Reshaping a minibinder against an NlpE domain protein

Our target is an NlpE C-terminal OB domain-containing protein from Agarivorans: MIKLSATAMLIGSVLSLTACGEKPKVYSGRFIFGHEVREFIPCGRSALWWQADQDRVADLIEFYQLNTTEPYQAIYVQAEAKLLPAATDGYAQDYPAVLRLDKILDWQQAVPDSCNAPSS

Our starting binder has 70 residues: MTELERLQRLVDWFERVLGTYDEFIEKYKQELPPEEFEEYKREALIEKEEDRQIKEAYREALEEGQRQQQ

This is the structural model for those sequences.
Amino acid sequence: MIKLSATAMLIGSVLSLTACGEKPKVYSGRFIFGHEVREFIPCGRSALWWQADQDRVADLIEFYQLNTTEPYQAIYVQAEAKLLPAATDGYAQDYPAVLRLDKILDWQQAVPDSCNAPSS
Amino acid sequence: MTELERLQRLVDWFERVLGTYDEFIEKYKQELPPEEFEEYKREALIEKEEDRQIKEAYREALEEGQRQQQ
Repeated sequence: MIKLSATAMLIGSVLSLTACGEKPKVYSGRFIFGHEVREFIPCGRSALWWQADQDRVADLIEFYQLNTTEPYQAIYVQAEAKLLPAATDGYAQDYPAVLRLDKILDWQQAVPDSCNAPSS
Repeated sequence: MTELERLQRLVDWFERVLGTYDEFIEKYKQELPPEEFEEYKREALIEKEEDRQIKEAYREALEEGQRQQQ
């Protein structure tokens, strides 16, 4: 994908938490796919950049392509996923973390109202 | 969904994606230093052409399927 130039300077990261990434868990949220966009927005939370092995999301991506009619339109997805640290380059670096989608559990075109309402 | 309807929707999908490239190019022209922007733009235009070629492949498949349907 597009590589944005990263600052060459590495400010030393001192804490090595070698023991733990986040545990896998089930996320439900809004899913958006596009040329420069891979967003997963857990219901009521901030958007994350999603990533996945192609074979894990191929059917989901086709569903998305066939059933959306507007740029950046969201669908509703439930997936088993693992939260990863924020990316350091590319479009993903604009997000606070990366969500690796390991298994797509369900999807539907309509996003439930409870998932669209961040405050009301 | 018929295969012809599926192919038409895929053509429509790629047409929408192709329509978003100028928006991102303009955004990063304003946000990136000039040398980084030129590299970004070069890569974006390559990706745009690849998407155009995929759209054309789906459109050709759609036209072939329509010919076979009488």

The site on the target includes a helical stretch from Glu62 to Asn67, the loop from Thr68 to Tyr72, a strand and loop from Phe33 to Glu36, and Tyr91. The binder meets it mainly through its first helix. Every structure and effect here is computed, by comparing predicted interfaces, and none is measured. Each step makes its swaps on the running best.

We begin with Leu10→Tyr, Val17→Leu and Tyr28→Met. Leu10 rests against the target's Gln65 and Leu66, Val17 grazes its His35, and Tyr28 lies on its Tyr91. The predicted verdict on this trio is a large setback. No reliable placement emerges for the binder. Tyrosine may be too bulky at position 10, but any of the swaps could be responsible.

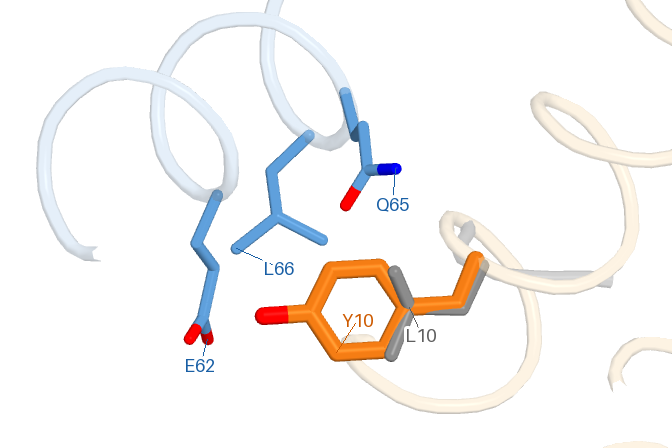
Leu10→Tyr is laid onto the earlier pose near the target's Glu62, Gln65 and Leu66, with the old side chain gray, the new one orange and target residues blue. Only one of the repeated predictions is pictured each time, with dashes for its possible hydrogen bonds; the description keeps to bonds found in a majority of the models.

Next come Arg9→His, Tyr21→Phe and Tyr28→Val. Arg9 leans on the target's Leu66 and hydrogen-bonds to its backbone, Tyr21 hydrogen-bonds to its His35, and Tyr28 covers its Tyr91. As a result of these swaps, predicted affinity falls sharply. The binder's position becomes uncertain, perhaps partly because phenylalanine lacks the hydroxyl for that bond to His35.

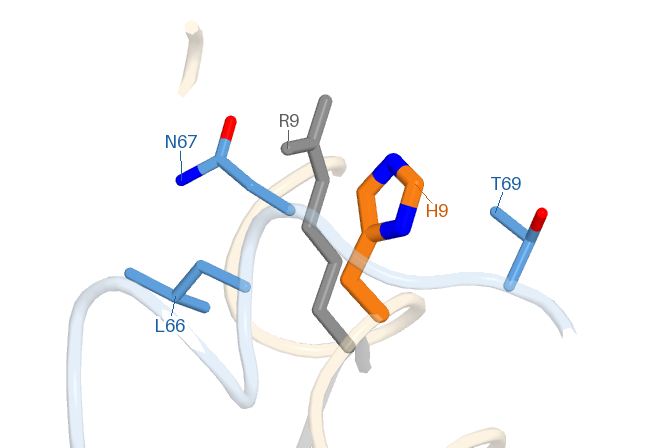
Arg9→His is shown with the target's Leu66, Asn67 and Thr69.

Now take Arg9→Met with Glu43→Arg. Arg9 holds the target's Leu66, while Glu43, on the second helix, only brushes its Lys3. When the pair enters the running best, modelled binding declines. There is no dependable pose to inspect, though methionine cannot donate arginine's hydrogen bond, and a new positive charge near Lys3 could be unwelcome.

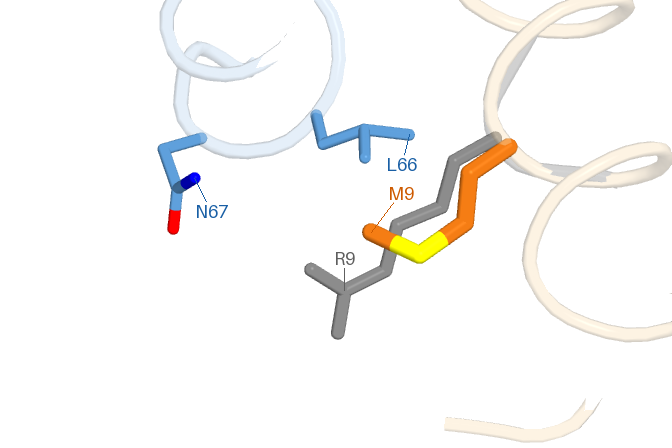
Arg9→Met is shown with the target's Leu66 and Asn67.

Phe24→Ile changes a ring that sits against the target's His35, Glu36 and Tyr72. Introducing it raises the binder's predicted affinity. Isoleucine retains only the contact with Glu36, so the contacts do not explain the gain, although a smaller side chain might let the helix settle more comfortably. Ile24 joins the running best.

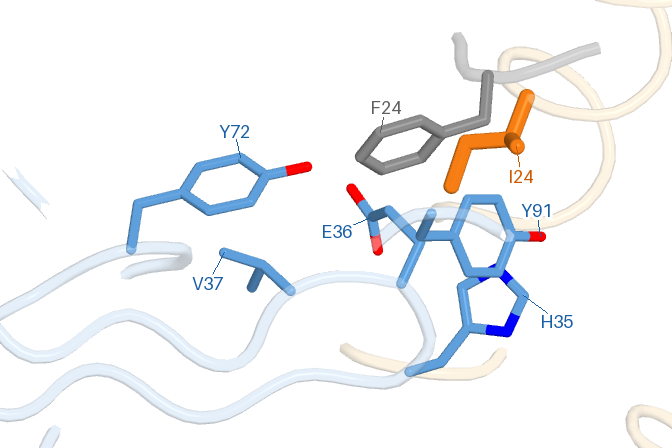
Phe24→Ile is shown among the target's His35, Glu36, Val37, Tyr72 and Tyr91.

Consider Arg16→Gln with Tyr21→Phe. Arg16 hydrogen-bonds to the backbone of the target's Thr68 and lies along its Thr69, and Tyr21 began with a bond to its His35. In sum, the prediction is a major setback. The binder finds no convincing position. Both swaps reduce its capacity to donate hydrogen bonds, and we cannot separate their effects.

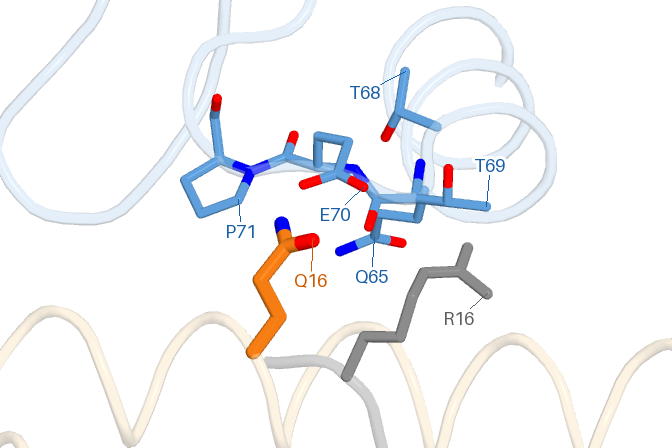
Arg16→Gln is shown with the target's Gln65 and Thr68 through Pro71.

Arg9→Tyr and Phe14→His alter the residue bonded to the target's Leu66 and one that skims its Gln65. With these swaps, computed affinity drops steeply. The pose is unresolved. A rigid ring may not reach as arginine does, or histidine may disturb the binder's own packing.

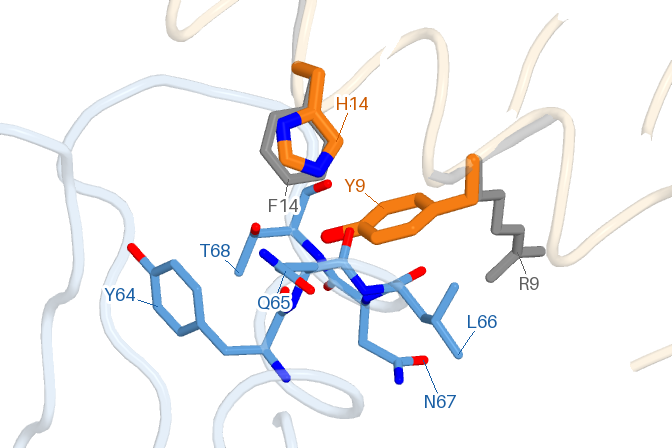
Arg9→Tyr and Phe14→His are laid onto the earlier pose beside the target's Tyr64 through Thr68.

Trp13→Phe replaces the ring nestled against the target's Phe33, Tyr64 and Gln65. Once it is in the running best, predicted binding declines severely. Phenylalanine touches the same residues, so the identity of its neighbors cannot tell us why. Plausibly, tryptophan's broader ring fills this space better.

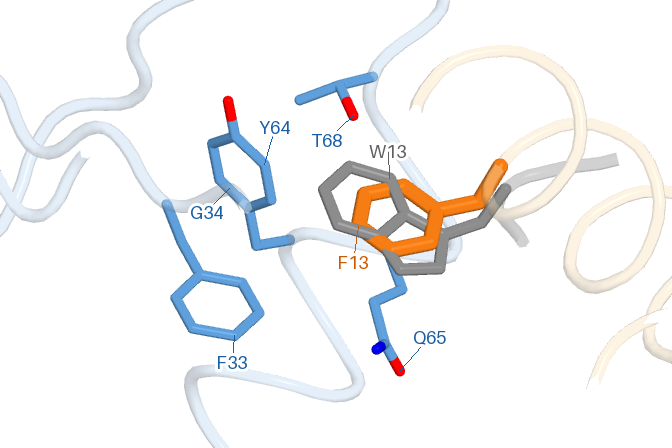
Trp13→Phe is shown with the target's Phe33, Gly34, Tyr64, Gln65 and Thr68.

We turn to Asp12→Asn and Val17→Asn. Asp12 has no lasting contact with the target, and Val17 just reaches its His35. Introducing the pair raises expected affinity. Asn17 settles against His35 and hydrogen-bonds to its backbone. Elsewhere, the binder's Arg16 gains a bond to the backbone of the target's Thr69, while Trp13 loses touch with Tyr64. An amide suits exposed loop backbone, which may explain the gain, but Asn12 could contribute too. Both are carried forward.

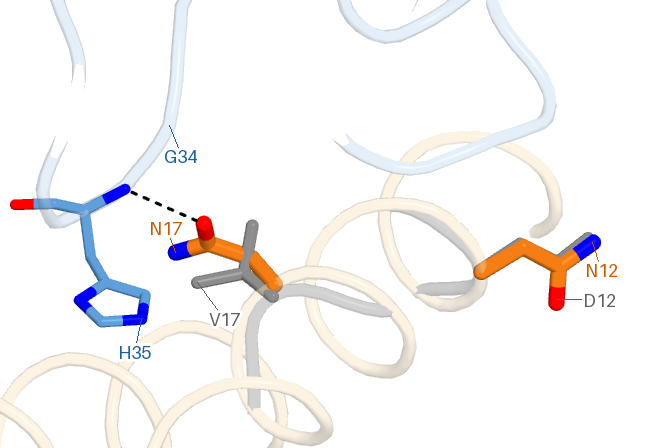
Val17→Asn and Asp12→Asn are shown with the target's Gly34 and His35, the old binder laid onto the new pose.

Then come Phe14→Tyr and Asn17→Val. Phe14 lightly touches the target's Gln65, and Asn17 bonds to its His35 backbone. As a result, predicted affinity decreases greatly. Tyr14 and Val17 only graze those neighbors, the binder shifts, and the bonds to the His35 and Thr69 backbones disappear. That fits a useful role for Asn17, though the added hydroxyl at position 14 may also cost something.

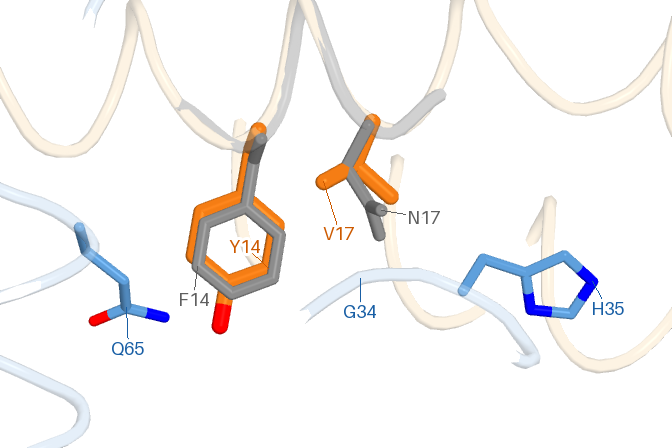
Asn17→Val and Phe14→Tyr are shown with the target's Gly34, His35 and Gln65.

Tyr28→Met, on its own, changes a ring resting on the target's Tyr91. When it goes into the running best, modelled binding weakens. Methionine makes no stable contact with the target, suggesting that a flexible chain is a poor substitute for one aromatic ring against another.

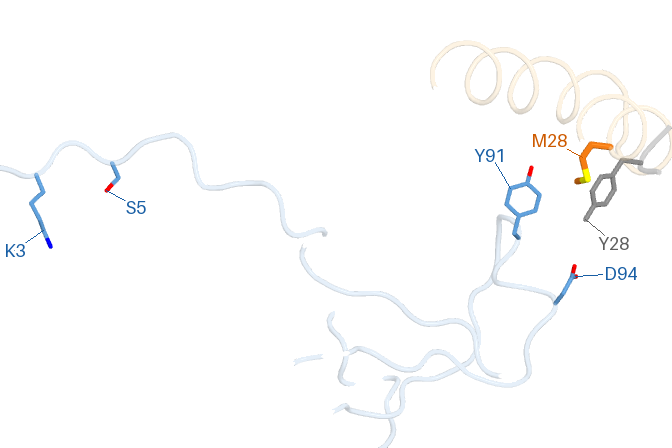
Tyr28→Met is shown with the target's Lys3, Ser5, Tyr91 and Asp94.

The next step combines Arg6→Met, Tyr40→Lys and Glu47→Arg. Arg6 forms a salt bridge with the target's Glu62 and touches its Leu66, Tyr40 lies against its Tyr91, and Glu47 has no regular partner there. Introducing all three lowers predicted affinity dramatically. No trustworthy complex results. Giving up a charge pair and an aromatic contact together is a likely cause, but the blame cannot be divided.

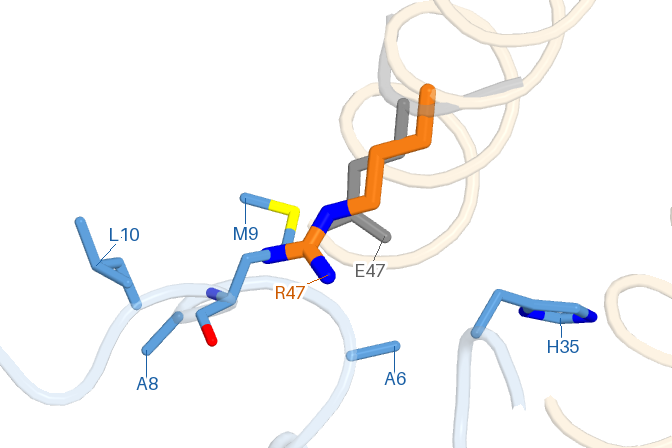
Glu47→Arg is laid onto the earlier pose near the target's Ala6, Ala8, Met9, Leu10 and His35.

Glu38→Gln, Arg42→Gln and Ala44→Ser all fall on the second helix, at positions without persistent target contact. The computed verdict is an improvement. The new residues make no lasting contact either, so the interface offers no direct explanation; the effect may act through the binder's own structure or surface charge. All three enter the running best.

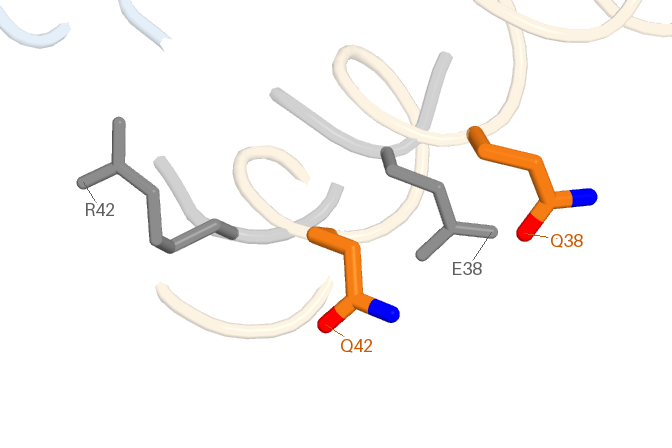
Glu38→Gln and Arg42→Gln are shown, with no target residue close enough to draw.

Now we make Trp13→Glu, Phe14→Met and Arg16→Tyr. Trp13 sits on the target's Phe33 and Gln65, Phe14 brushes its Gln65, and Arg16 bonds to the backbone of its Thr68 and Thr69. Following these swaps, expected affinity plunges. The binder cannot be placed with confidence. A small charged side chain seems ill suited to tryptophan's spot, though the other swaps may share responsibility.

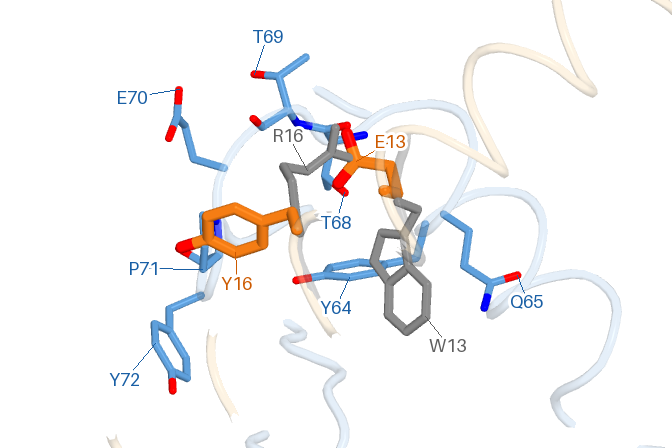
Trp13→Glu and Arg16→Tyr are laid onto the earlier pose near the target's Tyr64, Gln65 and Thr68 through Tyr72.

Arg16→Lys changes only the residue bonded to the target's Thr68 and Thr69. With it in place, predicted binding holds about steady. Lysine trades those bonds for a salt bridge to the target's Glu70 and contact with its Pro71. The binder's Met1 also reaches Leu66, and its Trp13 picks up Gly34 and Tyr64. Apparently a long, positive side chain can engage this loop in either way. The running best keeps arginine.

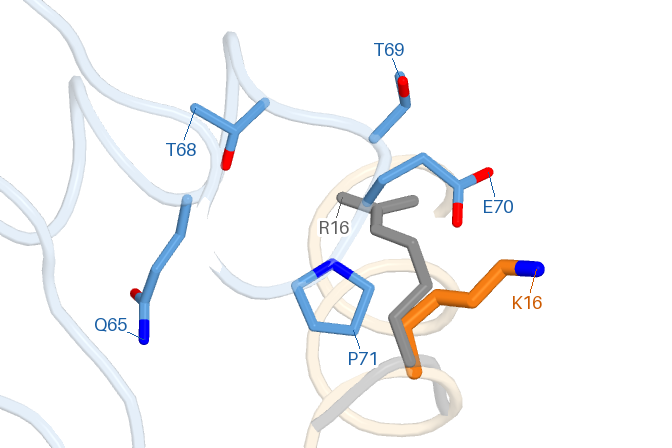
Arg16→Lys is shown with the target's Gln65 and Thr68 through Pro71.

Leu10→Gly removes the side chain that lies against the target's Gln65 and Leu66. Introducing it greatly lowers modelled affinity. No firm pose remains. Glycine probably leaves a gap in the nonpolar packing, and it also tends to loosen a helix.

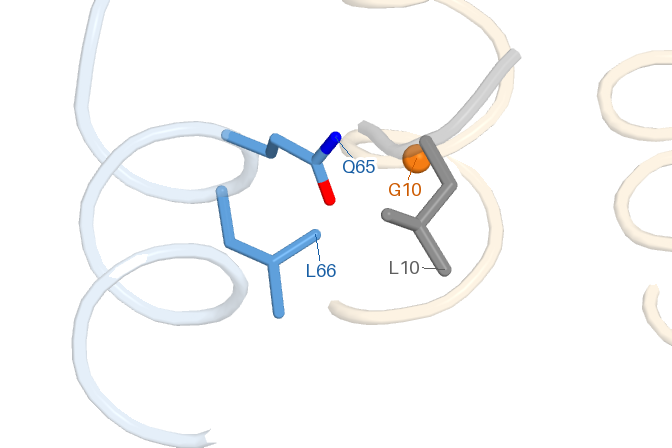
Leu10→Gly is shown with the target's Gln65 and Leu66.

Arg9→His, this time alone, alters the residue that touches the target's Leu66 and bonds to its backbone. The prediction here is a setback. Histidine preserves both interactions, and the binder's Met1 gains contact with Leu66, so the contacts leave the loss unexplained. Arginine's reach or charge may matter.

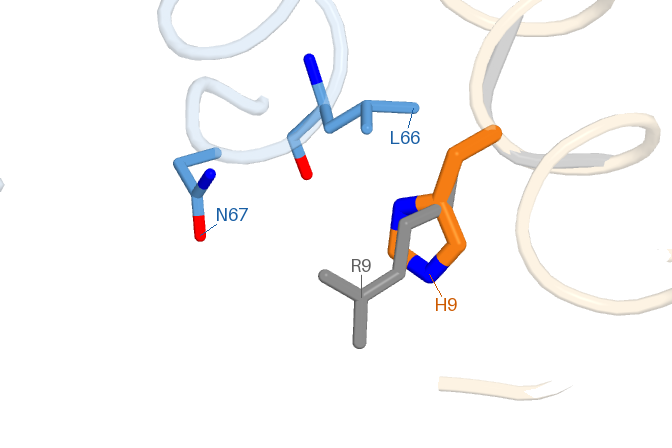
Arg9→His is shown beside the target's Leu66 and Asn67.

Trp13→Tyr and Arg16→Trp change the ring on the target's Phe33 and Gln65 and the link to its Thr68 and Thr69 backbone. As a result, predicted affinity decreases steeply. Tyr13 bonds to the Phe33 backbone and touches Tyr64 and Gln65, while Trp16 lies over Thr69, Glu70 and Pro71 without arginine's bonds. The binder's Leu10 also loses Gln65. The new contacts apparently cannot replace the large ring at 13 and the positive charge at 16, though neither loss is isolated here.

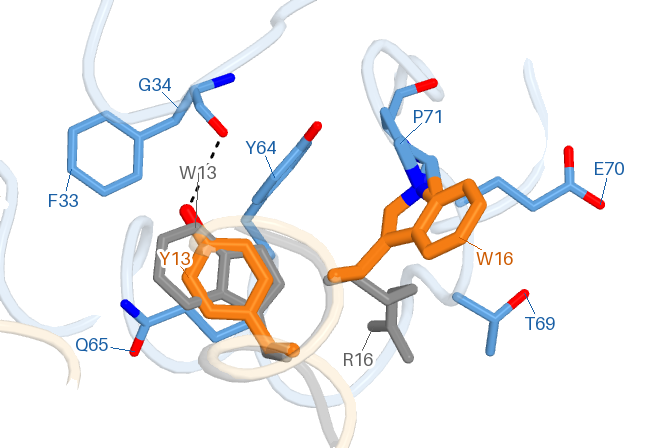
Arg16→Trp and Trp13→Tyr are shown with the target's Phe33, Gly34, Tyr64, Gln65 and Thr69 through Pro71.

The best design overall carries Asp12→Asn, Val17→Asn, Phe24→Ile, Glu38→Gln, Arg42→Gln and Ala44→Ser. It is predicted to bind far better than the start, with a confidently modelled interface.

Its sequence is: MTELERLQRLVNWFERNLGTYDEIIEKYKQELPPEEFQEYKQESLIEKEEDRQIKEAYREALEEGQRQQQ

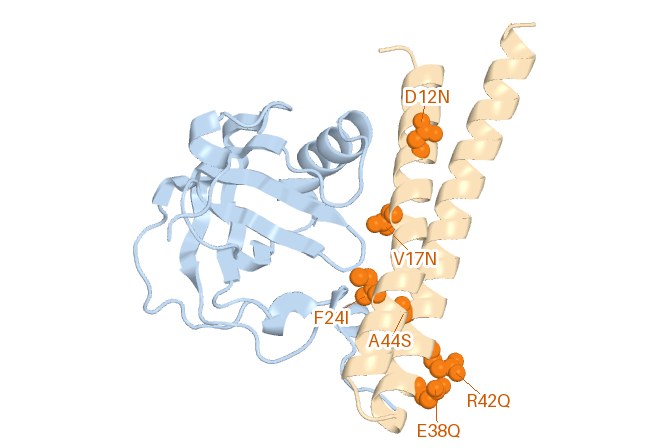
The final complex is shown with the target pale blue, the binder pale orange and the side chains that differ from the start as orange spheres.

So what does this target want? The predictions favor a first helix with leucine at 10 against the target's Gln65 and Leu66, and tryptophan at 13 against its Phe33 and Gln65. Around them they favor long, positive side chains: arginine at 9 for the Leu66 backbone, and arginine or lysine at 16 for the loop from Thr68 to Pro71. Arg6 pairs with the target's Glu62, although it is never tested alone.

Further along, the favored design meets the target's His35 with Asn17, Thr20 and Tyr21, and its Glu36 with isoleucine in place of phenylalanine at 24. Tyrosines at 28 and 40 engage its Tyr91, with firmer evidence for 28. The predictions argue against glycine at 10, a smaller ring at 13, histidine at 9 and methionine at 28, and they caution that a swap can keep the same neighbors and still fit less well.